# Side-chain replacements in an antibody Fv designed against the Rieske iron-sulfur subunit

The starting design is an antibody Fv modelled against strands and adjoining loops of the Rieske iron-sulfur subunit of the cytochrome bc1 complex. All structures and binding changes here come from a computed prediction of each variant's interface, and none is measured.

Target: MNARRRTVLAAGAAGAAALATGCGSSDGDGGGDATGTPPTSDGASPGAAGGVELARTADIPVGGGTVFKERKVVVTQPEEGEFKAFSAVCTHASCLVSTVSDGTINCPCHGSRYGITDAAVEAGPATRPLPAEQISVSGGAIRLT

Starting design: VH: QVQLQESGPGLVKPSETLSLTCTVSGFSLGNKDWHWVRQAPGKGLEWLGVIMGHGDTLYNTPFTSRLTISVDTSKNQFSLKLSSVTAADTAVYYCARTKGLAFLHWGQGTLVTVSS VL: EIVLTQSPDFQSVTPKEKVTITCRASQSVGKSLHWYQQKPDQSPKLLIKHASTLQSGIPSRFSGSGSGTDFTLTINSLEAEDAATYYCQQSQSMPWTFGQGTKLEIK

Computed backbone of the complex, before any changes:
Amino acid sequence: MNARRRTVLAAGAAGAAALATGCGSSDGDGGGDATGTPPTSDGASPGAAGGVELARTADIPVGGGTVFKERKVVVTQPEEGEFKAFSAVCTHASCLVSTVSDGTINCPCHGSRYGITDAAVEAGPATRPLPAEQISVSGGAIRLT
Amino acid sequence: QVQLQESGPGLVKPSETLSLTCTVSGFSLGNKDWHWVRQAPGKGLEWLGVIMGHGDTLYNTPFTSRLTISVDTSKNQFSLKLSSVTAADTAVYYCARTKGLAFLHWGQGTLVTVSS
Amino acid sequence: EIVLTQSPDFQSVTPKEKVTITCRASQSVGKSLHWYQQKPDQSPKLLIKHASTLQSGIPSRFSGSGSGTDFTLTINSLEAEDAATYYCQQSQSMPWTFGQGTKLEIK
């Protein structure tokens, strides 16, 4: 139950189908609002490597991470070249985590926070870590396995 | 060394919009949480809200209809706008950054007085 | 909303004494409780994070303890520079909240 805009589902959001707004340039609502949305190239259904490609390694900030809401996975890079993946489903109330900042994976519903190295709980109300997800990293690509 | 500095008008008329900017040096804004906290004269600290990472915001309940927190990454700044102010909004306003969920870095604070 | 209640509101203290300030949460915050010092006309300064972890650069006379709903900040040998207002703050659940403050003054 979250809308992109605060009014929308703070109380029962106006179901904004395509949300994306607020940029100057018009058609296709594009404009500069692609921030934080890595251009995950999904059409690259490669058949070549096993697993579903989530992103390129360049899409994952060092000391941070990126949430992939469609796959319900968060990928972190605690140290340069080291990648970890976890379920994005908060262990408190099953909201999706939404951001990674200052060394934690953050749930917006009740403020649970999980460390980026091992997804251990750093702030409740959650009490259990995010489950690990298996990934492989090769050729600059990160895949769910 | 991380430094935060608030700027903006110190006097705002009732019913108008209070607008403040926090300029950050020593860190880029991305992938960090940026908060606003205020303190009415002689009173305690009140958390107003946060802008997280990619621009998601959470606001304290009394402020959800009046508060907007936003970022300008090109200037390494984040901002507060509080609409429809009254004398009750007179306070020192702090910008702050958390580390490990505690407020480690604070701006110097700026007094905003709401007066006719 | 989690309400934090500090005790005492005010205390007049003598240098070298042990000072204890308490913070009680209206519901459990686990160890997600932090302590700040604020001197007049200054920004708050982080002292203790996560109930008991001393922030880098803070003198070892400061310590914190507790979990759940009951927390204590201790100054083991008060110095004159410790005259200030002290706040607890919880990060367990948003909205994040502060205690009302405890003012320490030197006798």

The prefixes H: and L: mark the binder's heavy and light chains, and unprefixed residues belong to the target. Numbering is sequential along each chain and follows no antibody scheme.

In the starting pose, CDR-H1 lies against target Asp102. H:Asn31 hydrogen-bonds to it backbone to backbone, and H:Lys32 rests against it. H:Asp33 makes a backbone hydrogen bond with Asp102 despite their like charges, bonds to Ser101 and forms a salt bridge with Arg113. In CDR-H2, H:His54 touches Gly36, H:Asp56 hydrogen-bonds to Ser98, and H:Leu58 lies on Pro108. In CDR-H3, H:Arg97 forms a salt bridge with Asp102, and H:Leu101 leans on Arg113.

## Round 1: H:Leu101 to Val

Replacing H:Leu101 with Val is predicted to weaken binding. Leucine lies against Arg113, whose side chain offers a nonpolar stretch below its charged tip. The shorter valine may reach this surface less well, although the variant's pose is too uncertain to tell. The starting design remains the baseline.

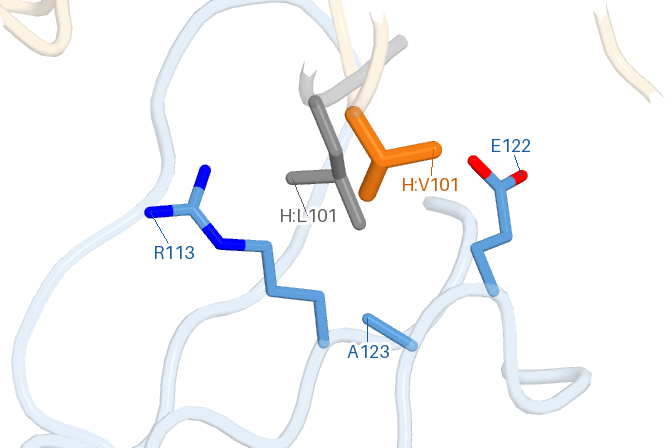
H:Leu101 to Val near Arg113, Glu122 and Ala123, with the old side chain gray, the new one orange and target residues blue. The close-ups each come from a single predicted structure, whose polar contacts are dashed; the discussion ignores those that don't recur across predictions.

## Round 2: H:His54 to Leu

With H:His54 changed to Leu, computed binding goes up. The histidine's contact with Gly36 disappears and leucine finds no consistent partner, but nearby H:Met52 now settles against Asn106. The benefit may therefore be indirect, arising from how CDR-H2 sits. This variant becomes the baseline.

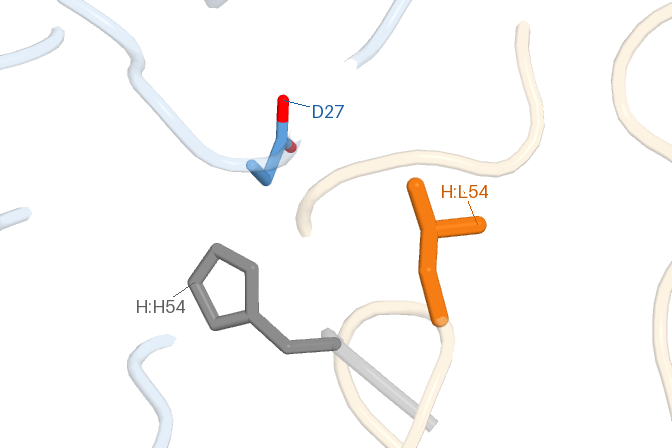
H:His54 to Leu near target Asp27, with the old binder superimposed on the new pose.

## Round 3: H:Leu58 to Ala

H:Leu58 to Ala is strongly disfavored by the calculation. In the baseline, leucine only grazes the target loop of Pro108, Cys109 and His110, along with Gly111. Alanine keeps no regular contact, the binder moves, and H:Asp56 no longer rests on Pro108. Leucine's bulk may help to position CDR-H2 even though its own contacts are light, and it is retained.

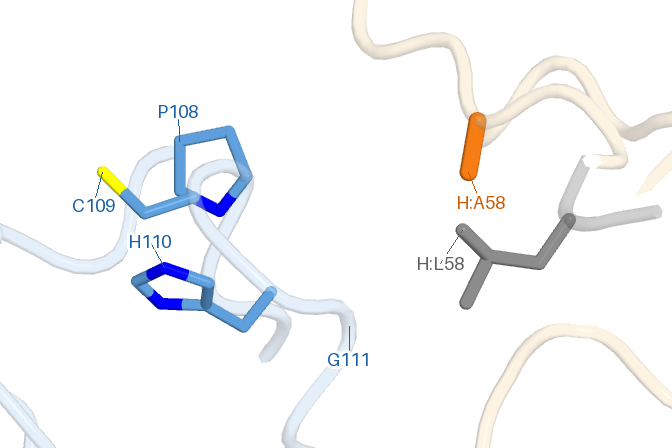
H:Leu58 to Ala beside target Pro108, Cys109, His110 and Gly111.

## Round 4: L:Ser93 to Met

Changing L:Ser93 to Met in CDR-L3 is predicted to strengthen binding. Serine merely brushes Gly124, whereas methionine lies against Pro125 in an adjusted pose. A long, flexible, nonpolar side chain suits the proline ring, which plausibly explains the gain. The replacement is carried forward.

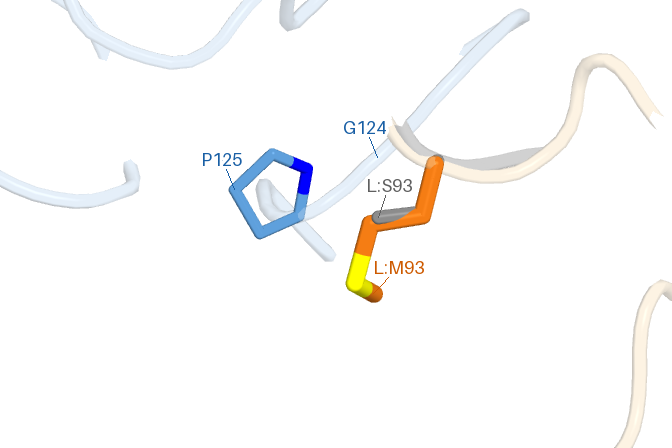
L:Ser93 to Met beside target Gly124 and Pro125.

## Round 5: H:Gly55 to Glu

The calculation favors H:Gly55 to Glu. Glycine has no stable contact with the target, while glutamate reaches the strand residue Thr99 as the binder repositions. No salt bridge appears, so added contact surface is a likelier explanation than charge pairing. H:Glu55 joins the baseline.

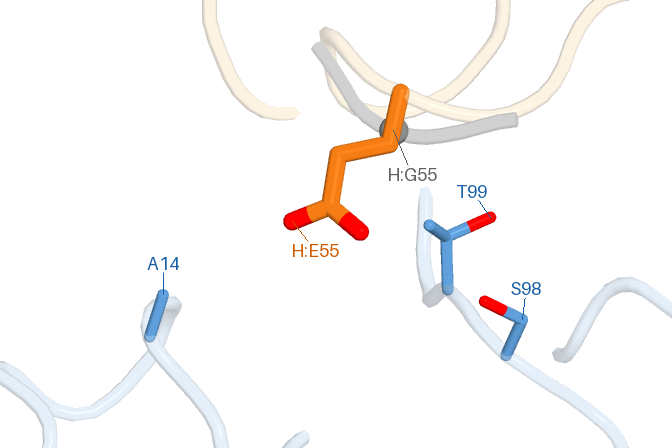
H:Gly55 to Glu with target Ala14, Ser98 and Thr99.

## Round 6: H:Asp56 to Thr

Computed binding is about the same after H:Asp56 to Thr. Aspartate hydrogen-bonds to Ser98 and Thr99 and sits against Thr99 and Pro108. In a shifted pose, threonine gives up the packing with Thr99 but preserves the hydrogen bonds and the Pro108 contact. It appears to be an adequate substitute, and the baseline keeps aspartate.

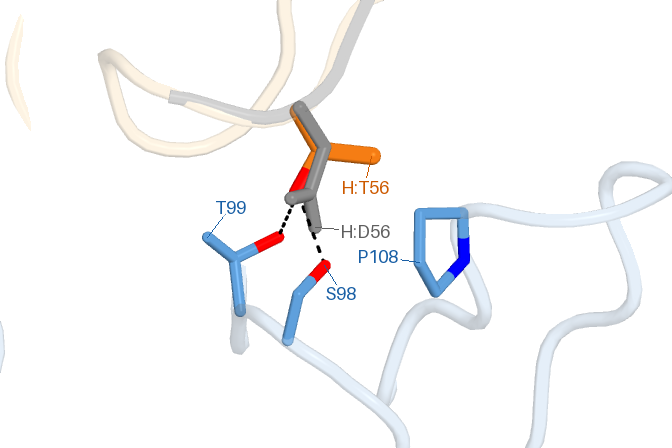
H:Asp56 to Thr near target Ser98, Thr99 and Pro108, with the old binder overlaid on the new pose.

## Round 7: H:Asp56 to Tyr

Computed binding goes down when H:Asp56 becomes Tyr. Tyrosine lies against Ser98, Thr99 and Pro108, but hydrogen-bonds to Lys69 in place of Ser98 and Thr99. The binder moves, and H:Leu58 gains contact with His110. Meanwhile, CDR-H1 loses the hydrogen bonds from H:Asn31 to Asp102 and from H:Asp33 to Ser101, although H:Asp33 also escapes the like charge of Asp102. Accommodating the large ring seems to cost more elsewhere than it gains locally, and the replacement is dropped.

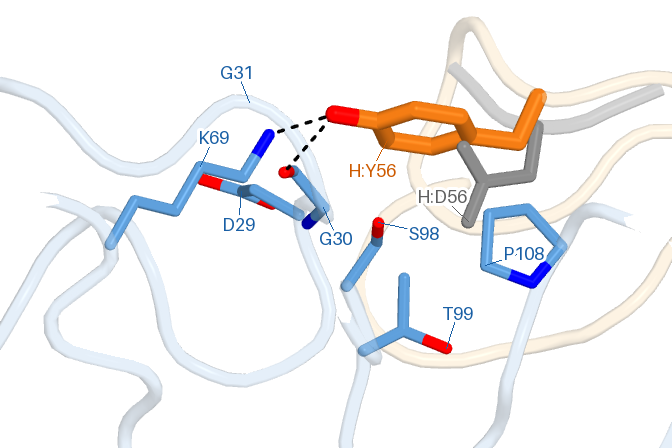
H:Asp56 to Tyr among target residues including Lys69, Ser98, Thr99 and Pro108.

## Round 8: L:Gln92 to Ser

L:Gln92 to Ser leaves predicted binding essentially unchanged. The pose moves, yet either residue makes the same main-chain hydrogen bond with the backbone of Gly124. That bond uses no side-chain atoms, which probably accounts for the tolerance. Glutamine stays.

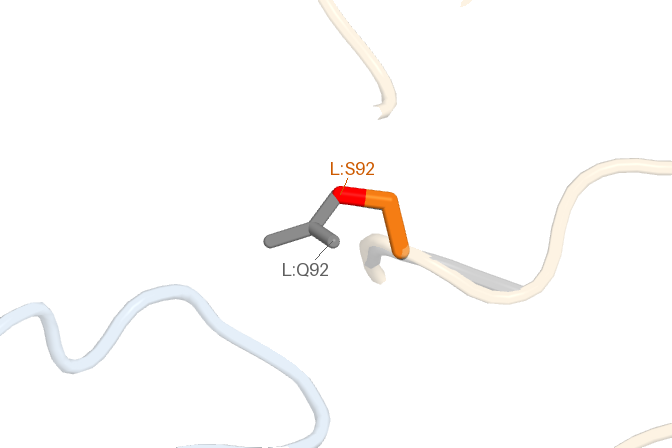
L:Gln92 to Ser with the old binder superimposed on the new pose and no target residue near enough to draw.

## Round 9: H:Asp56 to Asn

H:Asp56 to Asn is predicted to weaken binding. The neutral amide keeps the hydrogen bond to Ser98 and the contact with Pro108, but it loses hold of Thr99 as the pose changes. These differences alone do not establish the cause of the decline. The baseline is unchanged.

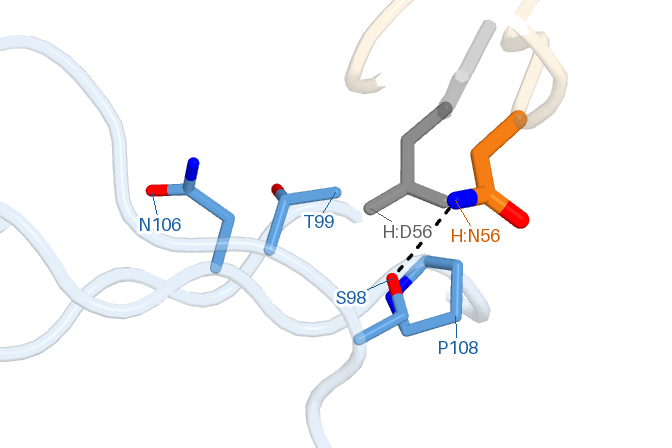
H:Asp56 to Asn with target Ser98, Thr99, Asn106 and Pro108.

## Round 10: H:Met52 to Asp

Computed binding goes down sharply with H:Met52 to Asp. Methionine rests against Asn106, whereas the aspartate variant cannot be placed reliably, so its contacts are unknown. A short, charged group may both forfeit that packing and be costly to shield from water. Methionine is kept.

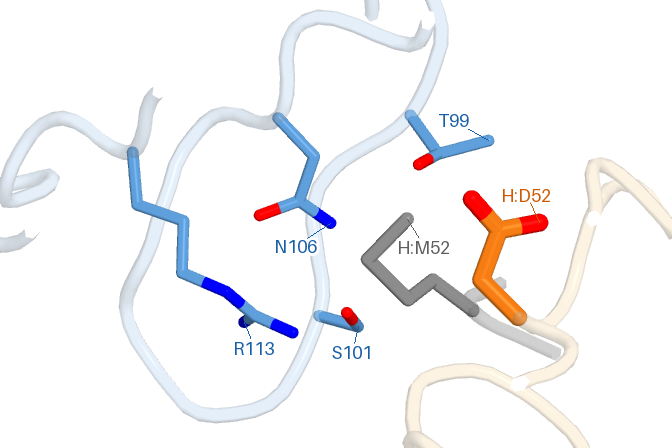
H:Met52 to Asp near target Thr99, Ser101, Asn106 and Arg113, with the variant overlaid on the earlier design's pose.

## Round 11: H:Leu101 to Val

Tried on the current baseline, H:Leu101 to Val is heavily disfavored by the calculation. Leucine now lies against both Arg113 and Glu122, while valine only skims these residues and Ala123. In the altered pose, H:Lys32 and H:Gly100 gain contacts with Asp102 and L:Trp96 meets Arg113, but L:Met93 leaves Pro125. Together with round 1, this suggests that leucine's extra reach matters, and it stays in the baseline.

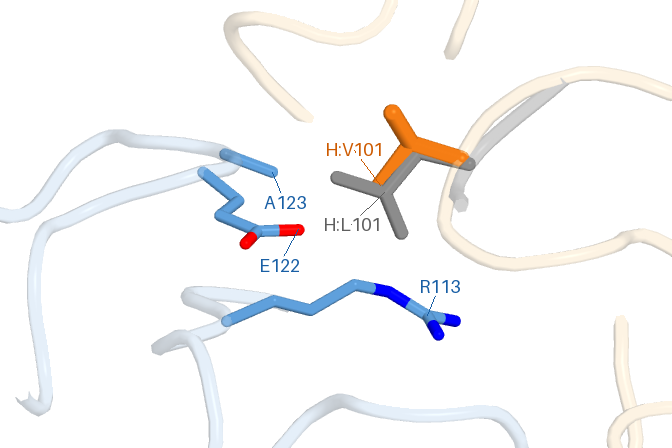
H:Leu101 to Val near target Arg113, Glu122 and Ala123, with the old binder superimposed on the new pose.

## Round 12: L:Ser32 to Asn

L:Ser32 to Asn, in CDR-L1, is favored by the calculation. Serine makes only glancing contact with Glu122. With some movement of the binder, the longer asparagine hydrogen-bonds to that residue's backbone, a likely source of the improvement. The variant becomes the new baseline.

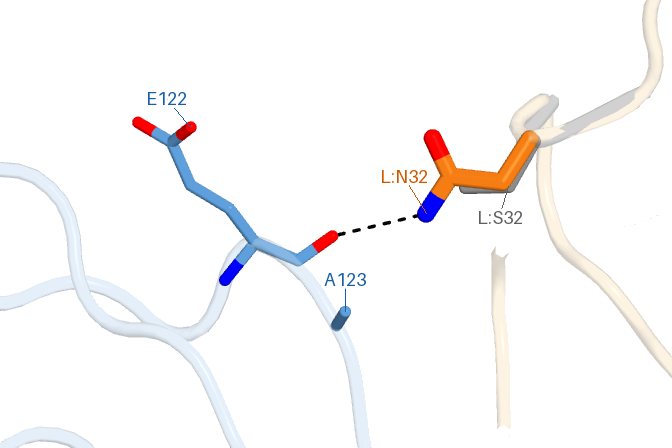
L:Ser32 to Asn beside target Glu122 and Ala123, with the old binder overlaid on the new pose.

## Round 13: H:Leu54 to His

Returning H:Leu54 to His makes computed binding go down. Neither residue holds a lasting target contact here, but with histidine the pose changes and H:Asp56 loses its hydrogen bond and packing with Thr99. As in round 2, the position seems to act indirectly, through placement of the loop. Leucine is retained.

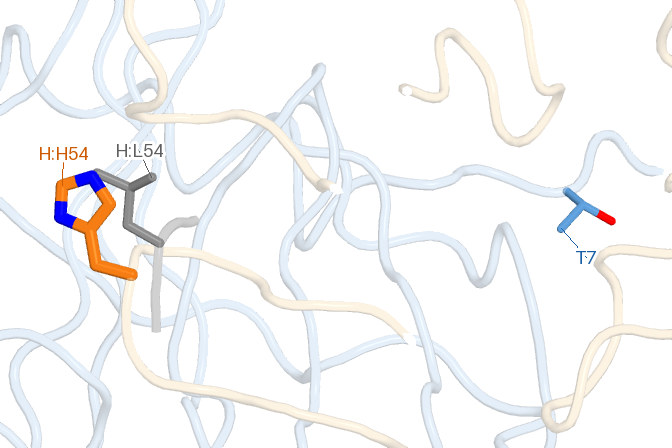
H:Leu54 to His with target Thr7.

## Round 14: H:Asp56 to Gly

H:Asp56 to Gly makes little difference to computed binding. Glycine gives up aspartate's hydrogen bonds and scarcely reaches Ser98 and Thr99, while the binder shifts and H:Leu58 settles onto Pro108. That contact may compensate. The hydrogen bonds thus appear dispensable, so losing Thr99 does not by itself explain the asparagine result. The baseline keeps aspartate.

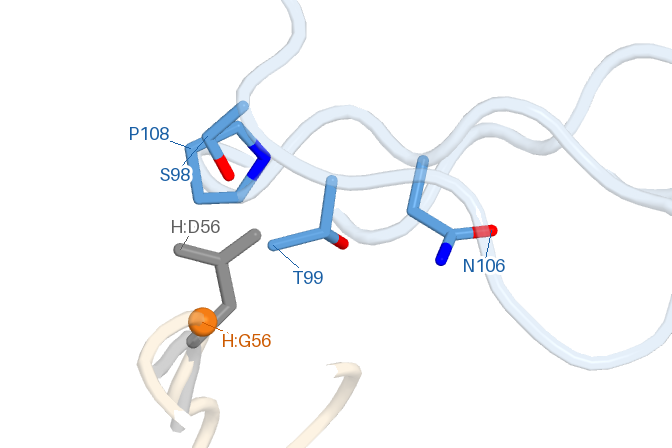
H:Asp56 to Gly with target Ser98, Thr99, Asn106 and Pro108.

## The resulting design

The best design is the baseline set in round 12, which combines H:His54 to Leu, H:Gly55 to Glu, L:Ser32 to Asn and L:Ser93 to Met. Its computed binding is far better than that of the starting design, and its interface is predicted with confidence.

Final design: VH: QVQLQESGPGLVKPSETLSLTCTVSGFSLGNKDWHWVRQAPGKGLEWLGVIMGLEDTLYNTPFTSRLTISVDTSKNQFSLKLSSVTAADTAVYYCARTKGLAFLHWGQGTLVTVSS VL: EIVLTQSPDFQSVTPKEKVTITCRASQSVGKNLHWYQQKPDQSPKLLIKHASTLQSGIPSRFSGSGSGTDFTLTINSLEAEDAATYYCQQSQMMPWTFGQGTKLEIK

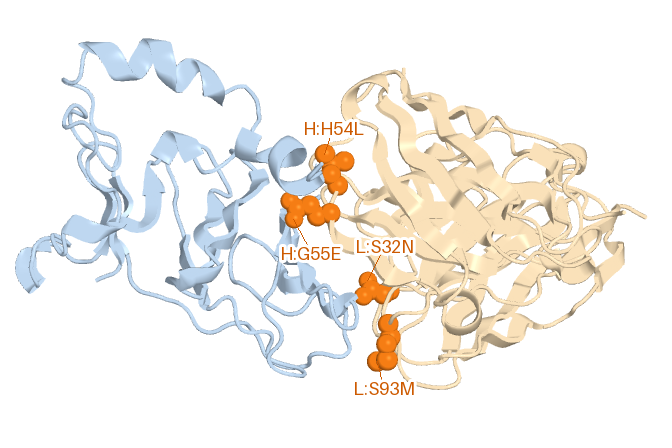
The whole final complex, with the target pale blue, the binder pale orange and side chains that differ from the start as orange spheres.

## What the predictions favor for this target

The preferred model has a polar core in which H:Asn31 and H:Gly100 make backbone hydrogen bonds with Asp102, while H:Asp33 engages Ser101 and Arg113. These positions are not varied, so their importance is inferred from the structure alone.

Around that core, the predictions favor nonpolar side chains with enough reach: leucine at H:101 against Arg113, methionine at H:52 against Asn106, leucine at H:58 beside the Pro108 loop, and methionine at L:93 against Pro125. They also favor glutamate at H:55 to meet Thr99, asparagine at L:32 to bond with the Glu122 backbone, and leucine over histidine at H:54, apparently for indirect reasons.

L:92 contacts the target through its backbone and accepts glutamine or serine. H:56 accepts aspartate, threonine or glycine, but tyrosine and asparagine there are predicted to weaken binding. The replacements most to be avoided, judging by the computed losses, are shortening H:Leu58 or H:Leu101 and exchanging H:Met52 for a short acidic residue.